# Tuning a minibinder against a winged helix-turn-helix regulator

The starting design was a 66-residue minibinder that laid a strand and its helices against a winged helix-turn-helix transcriptional regulator from Corynebacterium. Nothing was measured: all structures and effects on binding are a model's predictions.

Target sequence: MENSSYGNELESRLQALEERVAQLETSIPETASNPPLDSNAGEKFWAIEELASEDIPNGSVIFAGISRLPSGEEVSYQWQRTTDFLRTTEWDIHFARLAAISHPIRGKIAQRLLHGPMSIHKFVEEEIVSSIGAAYHHCGELEKAGWIIKEGKGIYRLAPARIIPLLTIIAATEGH

Starting binder sequence: SKMTEEELIKLAFELAKSGDSYGLDAVADELYKQSKEFTVNLSYNGDDDDDPANPFRLLFTVRRPN

Computed backbone of the complex, before any changes:
């Protein structure tokens, strides 16, 4: 463990960030309207540039991911909808699905299932859920909302189509 | 099962066009049960006179070991 006070370490990091920002501000001349960084320009905004090129009225929303799970399973997923569709579609079913995953216990269940299928007994053994009955209840709620599916007697896994959407939701809730 | 991968993918296209999220999930689950490896690559630009308002793009790939 580092032998520095908490306040001093935080102040040093803030000072370093301020120096980096100041350096960036001085290195960007006002007359440079197109700084050519050949290797970076096309790679920095590929998703937004693709969406803009589609000429869709009022825009669209995309998410995508590639994940290799501990089981060795590889999942990739991309989904795109227009903003008009998302604004006008019925939201009740989507928020019912979100409500299922937003519960603290069910969130822990889903997070654990990212590591592979799990039996009901293991949720209790790992103290994620307090009893077998509670485990069946919470898994039932997740299953009704389409987050998990059965893989055997009392064994659940994340629904394959829900893995990347789940991770996208978690990422979207981060502080920005 | 009674539906082939091609039939399931065609159904997925229609479910995505109509906005049937739970139906689309059910198709994905059935594909997963049938195959250790599959790819769904679908897009609809809204040029069908019957369903012009629901464009989408979907890529979904699963590869399982063994």
């Amino acid at each position: 463990m580092e032998n520095s006070s908490y306040g001093n370490e935080l102040e040093s990091r803030l000072q370093a960030l301020e120096e980096r920002v100041a350096q960036l501000e001085t290195s960007i001349p006002e007359t440079a309207s197109n700084p050519p960084l050949d290797s970076n320009a096309g790679e920095k905004f590929w998703a937004i540039e693709e969406l803009a090129s589609e000429d869709i009225p009022n825009g669209s929303v995309i998410f995508a991911g590639i994940s290799r799970l501990p089981s060795g399973e590889e999942v990739s997923y991309q989904w795109q909808r227009t903003t008009d569709f998302l604004r006008t579609t019925e939201w009740d079913i989507h928020f019912a699905r979100l409500a299922a995953i937003s519960h603290p216990i069910r969130g822990k269940i889903a997070q654990r299932l990212l590591h592979g299928p799990m039996s009901i007994h293991k949720f209790v053994e790992e103290e994620i859920v307090s009893s077998i009955g509670a485990a069946y209840h919470h898994c039932g709620e997740l299953e009704k909302a389409g987050w998990i599916i059965k893989e055997g007697k009392g064994i659940y896994r994340l629904a394959p189509a829900r893995i990347i959407p789940l991770l996208t939701i978690i990422a979207a809730t981060e502080g920005h | 099962s009674k539906m082939t991968e091609e039939e399931l993918i065609k159904l997925a296209f229609e479910l995505a066009k109509s906005g049937d999220s739970y139906g689309l999930d059910a198709v994905a689950d059935e594909l997963y049960k049938q195959s250790k490896e599959f790819t769904v690559n679908l897009s609809y630009n809204g040029d069908d006179d019957d369903d012009p308002a629901n464009p989408f793009r979907l890529l979904f790939t699963v590869r399982r070991p063994n």

The binder's second strand paired with a target strand, its R57, L59, T61 and R63 making backbone hydrogen bonds to target Q80, Q78, S76 and E74, respectively. Binder F56, L58 and F60 covered the surface around target W79 and Y77, helped by A16 from the first helix. On the second helix, D25 formed salt bridges with target R97 and R162, while Y32 lay against target E73, R157 and P160.

## 1. A16F+S21A+T61H

With A16F+S21A+T61H, the modelled interface was essentially unchanged, and the starting design remained the current lead. Binder F16 touched target W79 and R81 as alanine had. Binder A21 gave up serine's hydroxyl but reached target R97 through its backbone and rested on I93. Binder H61 still paired with target S76, as expected of a bond made by the main chain.

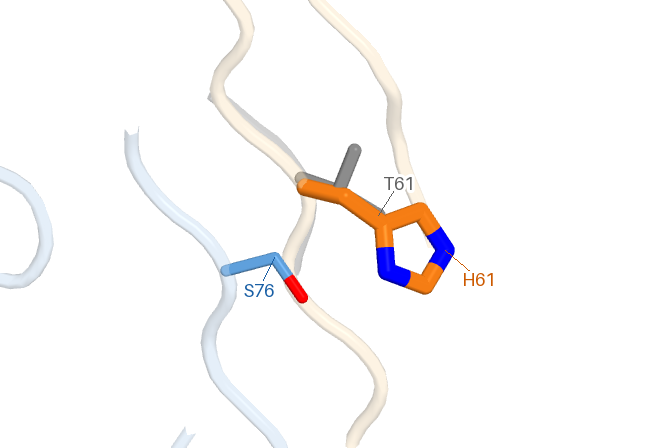
Binder T61H beside target S76, with the old side chain gray, the new one orange and the target blue. Each close-up shows one of several predicted models, with close polar atoms joined by dashes; a bond that most other predictions lack is treated as absent in the text.

## 2. A28H+P55N

The mutant A28H+P55N improved the modelled interface and became the current lead. In the second helix, A28 had only grazed target A161, whereas histidine packed against it. In the loop, N55 loosened proline's contacts with target R81 and T82, and the binder's first helix gained contacts with target L17 and E18. Better filling near A161 or a freer loop may have helped, but neither change was tested alone.

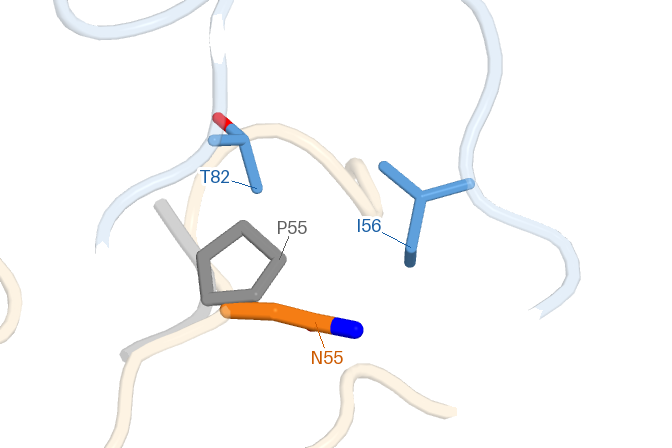
Binder P55N near target I56 and T82, with the old binder laid onto the new pose.

## 3. M3Y+A16L+G19Y

After M3Y+A16L+G19Y, the modelled interface held level, so the current lead stayed. Binder Y19 extended from a loop to target F85, T89 and H94, hydrogen-bonding to the last. However, Y3 lost methionine's contact with target E18, and L16 lost the backbone bond to target R81. Gains and losses may have cancelled.

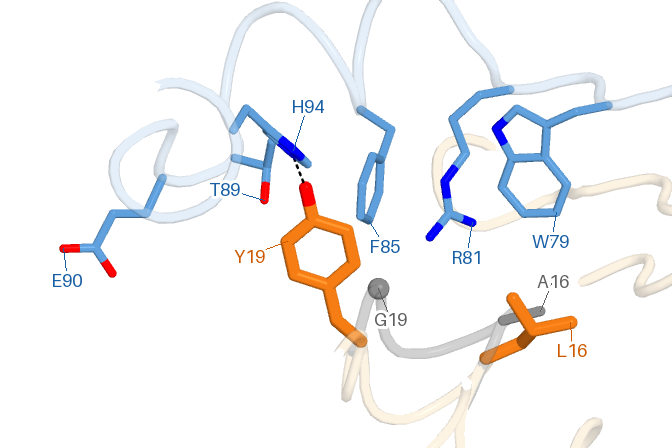
Binder G19Y+A16L among target W79, R81, F85, T89, E90 and H94.

## 4. K17E+P52E

K17E+P52E made the modelled interface deteriorate sharply and was discarded. Binder K17, in the first helix, had merely brushed target R81 and F85, and glutamate made no lasting contact. Loop position 52 stayed marginal to target P57 and T82. These contacts do not explain the loss, although the added negative charge may have mattered.

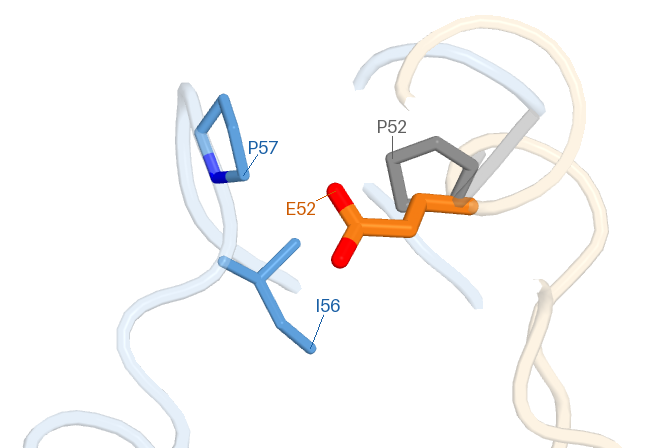
Binder P52E near target I56 and P57.

## 5. D25E+L59R

For D25E+L59R, the modelled interface deteriorated greatly, leaving the current lead in place. Binder E25 still bridged target R97 and R162, and R59 retained the backbone pairing with target Q78. No lost contact accounts for the result. The longer acid may have fitted poorly between the arginines, or the strand may have tolerated arginine less well than leucine.

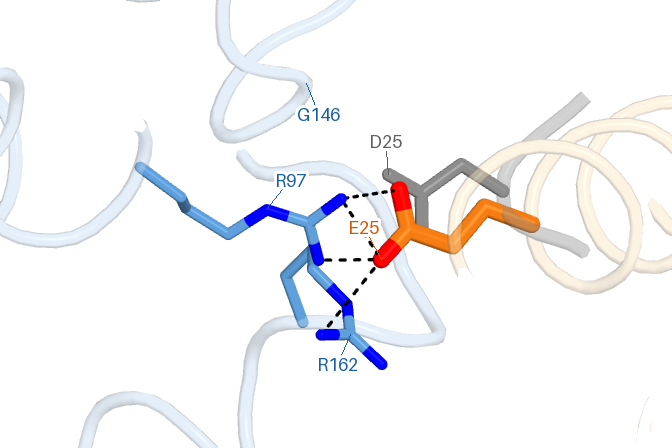
Binder D25E with target R97, G146 and R162.

## 6. K10L+L11W+F56Q

The changes K10L+L11W+F56Q caused a severe deterioration of the modelled interface and were dropped. The mutant could not be placed reliably on the target. Previously, binder K10 had no stable contact, L11 touched target L17 and V21, and F56 lay against target W79. Replacing that phenyl ring with a polar amide plausibly removed useful packing, though the bulky tryptophan could also have interfered.

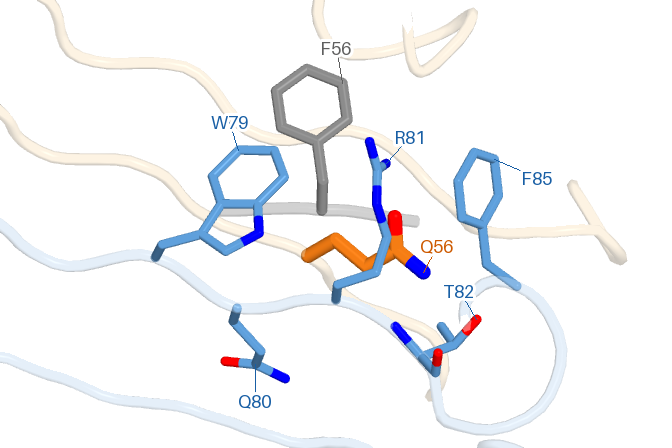
Binder F56Q, laid onto the earlier design's pose, with target W79, Q80, R81, T82 and F85.

## 7. E7W+S18W

When E7W+S18W was introduced, the modelled interface deteriorated, and the mutant was set aside. Neither first-helix tryptophan found a place to pack: position 7 remained without a steady partner, and position 18 still only skimmed target F85. Large hydrophobic rings probably offered little while left unburied.

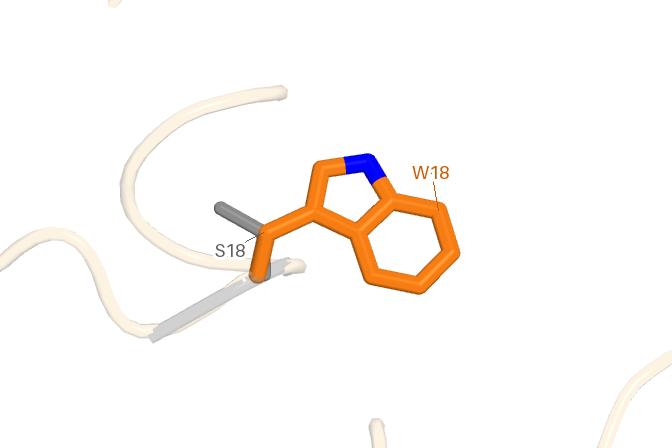
Binder S18W, with no target residue close enough to be drawn.

## 8. E14R+R64H

E14R+R64H left the modelled interface about where it was and was not carried forward. Binder H64 lay against target E73 as arginine had. Binder R14 lost glutamate's contact with target L24, and the binder's contacts with target L17 and E18 also disappeared, suggesting that this patch contributed little.

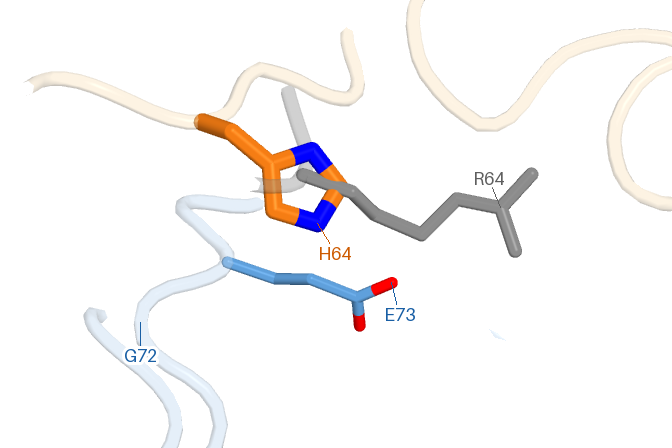
Binder R64H beside target G72 and E73.

## 9. F13Q+A53V

With F13Q+A53V, the modelled interface deteriorated, so the current lead stood. Binder V53 kept the loop's backbone bond to target T82 and added packing against D84 and F85. Binder Q13 lost only a glancing contact with target E30, and the contacts with target L17 and E18 went again. None of this clearly explains the decline; F13 may have supported the binder's own fold.

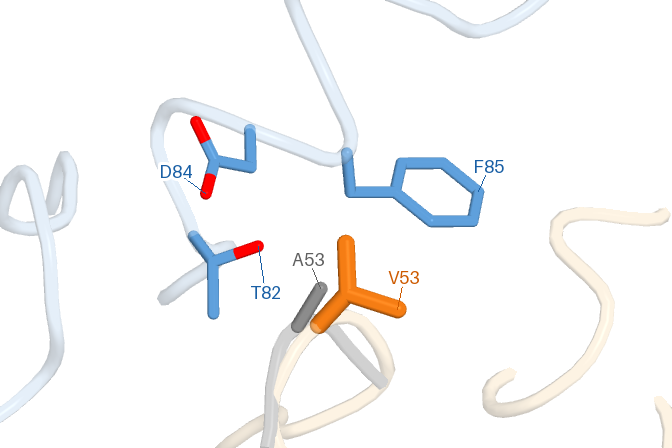
Binder A53V with target T82, D84 and F85.

## 10. A16Q+D20F+N54R

The mutant A16Q+D20F+N54R was rejected after the modelled interface deteriorated steeply. Binder D20, in a loop, had formed a salt bridge with target R13 that phenylalanine could not replace. Binder Q16 stayed on target W79 but lost its backbone bond to R81, while binder R54 gained such a bond. The missing charge pair or a polar amide against the tryptophan could have been responsible.

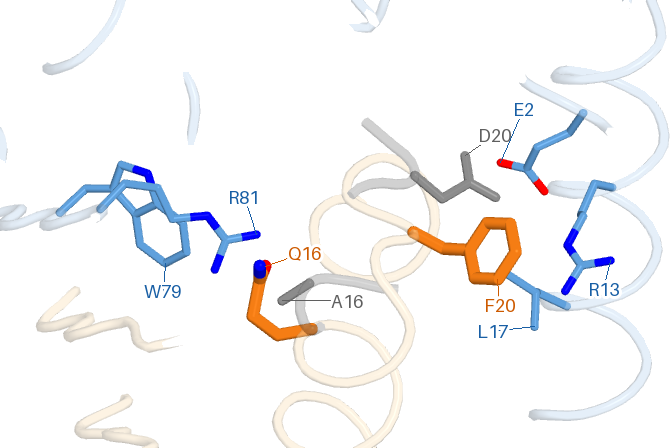
Binder A16Q+D20F with target E2, R13, L17, W79 and R81.

## 11. L11V+Y32S+S43R

Under L11V+Y32S+S43R, the modelled interface deteriorated drastically, and the current lead was retained. No dependable binding arrangement emerged. Binder Y32 had spanned target I149, R157 and P160 and hydrogen-bonded to R157, a reach that serine lacks. That loss is a plausible cause, but it was not separated from shortening binder L11 or placing a charge at the peripheral S43 in the first strand.

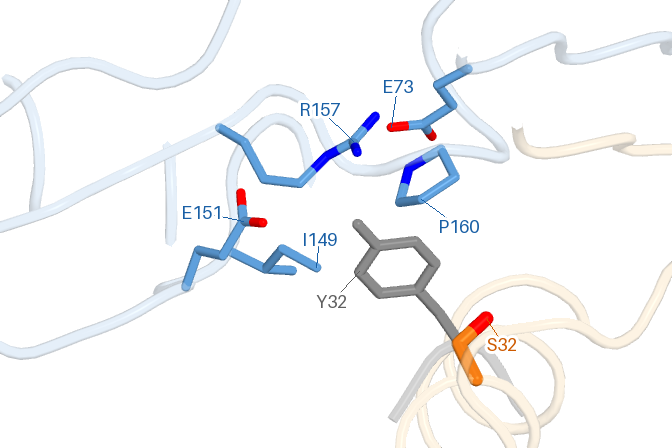
Binder Y32S, laid onto the earlier design's pose, with target E73, I149, E151, R157 and P160.

## 12. D29N+F60Y+R64K

With D29N+F60Y+R64K, the modelled interface improved, and this mutant became the current lead. Binder Y60 preserved the ring's packing against target Y77, P160 and A161 and added a hydrogen bond to the A161 backbone. Binder N29 and K64 touched the target only lightly, while H28 gained contact with target Y77 and S21 and Y32 bonded to target R97 and E73, respectively. The new hydroxyl is an attractive explanation, although the changes were not separated.

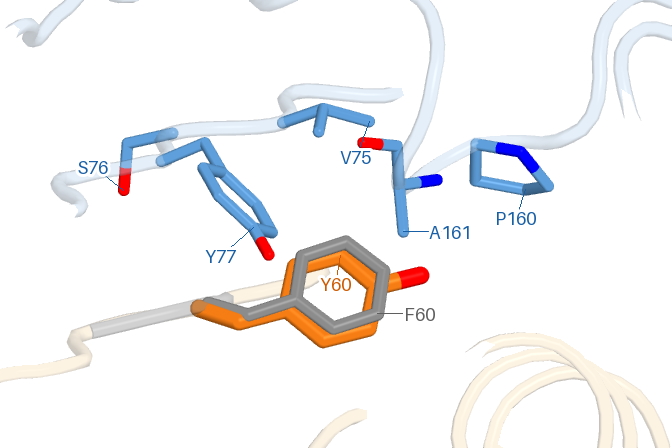
Binder F60Y with target V75, S76, Y77, P160 and A161.

## 13. S21E+F56Y+Y60L

S21E+F56Y+Y60L brought a large deterioration in the modelled interface and was not kept. Binder L60 still touched target Y77 and A161 but lost P160 and the backbone hydrogen bond. Binder E21 lost serine's bond to target R97, whereas Y56 stayed on target W79. The smaller, nonpolar leucine probably suited its site less well than tyrosine.

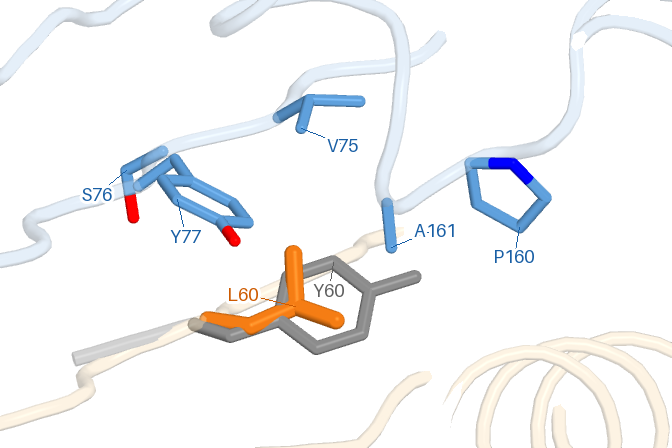
Binder Y60L with target V75, S76, Y77, P160 and A161.

## 14. D25E+A53T+F56Y

After D25E+A53T+F56Y, the modelled interface deteriorated heavily, and the current lead remained. Binder E25 kept the salt bridges, T53 added contact with target D84, and Y56 added target R81. Nearby, however, binder S21 lost its bond to target R97 and Y22 left target A145. As in mutant 5, the longer acid may have disturbed the seating of the second helix.

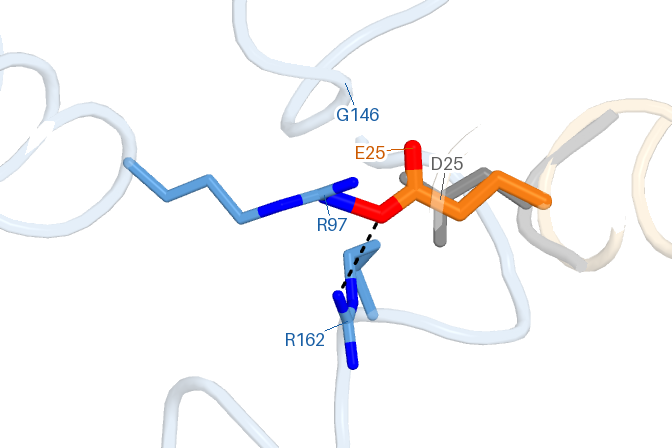
Binder D25E beside target R97, G146 and R162.

## 15. Y22H+F56W+R57N

The combination Y22H+F56W+R57N made the modelled interface deteriorate and was dropped. Binder H22 lost tyrosine's packing against target I93, R97 and A145. Binder N57 still paired with target Q80 but, being neutral, lost the salt bridges to E50 and E54. Binder W56 covered target W79 and R81 while A16 lost contact with both, perhaps crowded out by the larger ring.

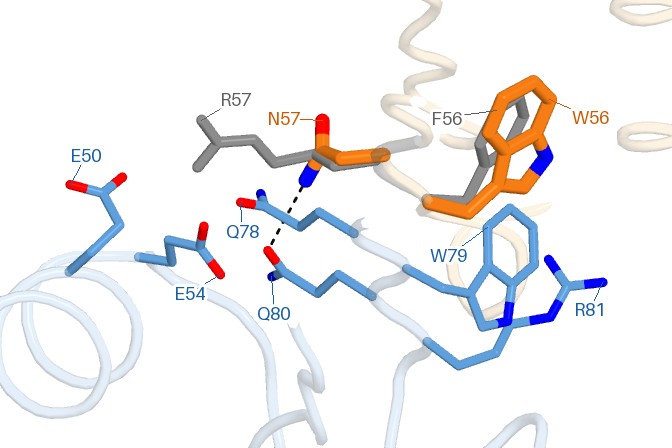
Binder R57N+F56W with target E50, E54, Q78, W79, Q80 and R81.

## What this target wants from a binder

The best design was mutant 12, carrying A28H+D29N+P55N+F60Y+R64K. Its modelled interface was confidently predicted and greatly improved over the start.

Final binder sequence: SKMTEEELIKLAFELAKSGDSYGLDAVHNELYKQSKEFTVNLSYNGDDDDDPANNFRLLYTVRKPN

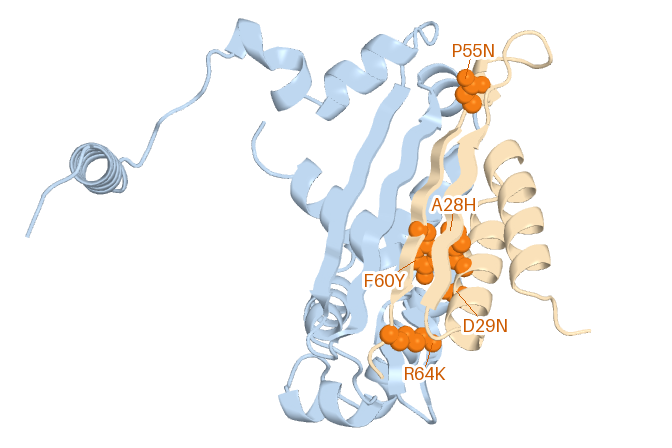
The final complex, with the target pale blue, the binder pale orange and side chains that differ from the start as orange spheres.

The predictions favored a binder strand paired through positions 57, 59, 61 and 63. Along it, they favored phenylalanine at 56 and leucine at 58 over target W79, arginine at 57 facing target E50 and E54, and tyrosine at 60 reaching the target A161 backbone. On the second helix, they favored a small residue at 21, aspartate at 25 for target R97 and R162, histidine at 28 against target Y77 and A161, and tyrosines at 22 and 32 for broad packing.

They disfavored mutants that lengthened binder D25, replaced F56, shrank the interface tyrosines, or removed the charge of D20 or R57. Extra bulk at the margins brought no predicted gain. Because every mutant combined changes, these preferences for individual positions remain inferences.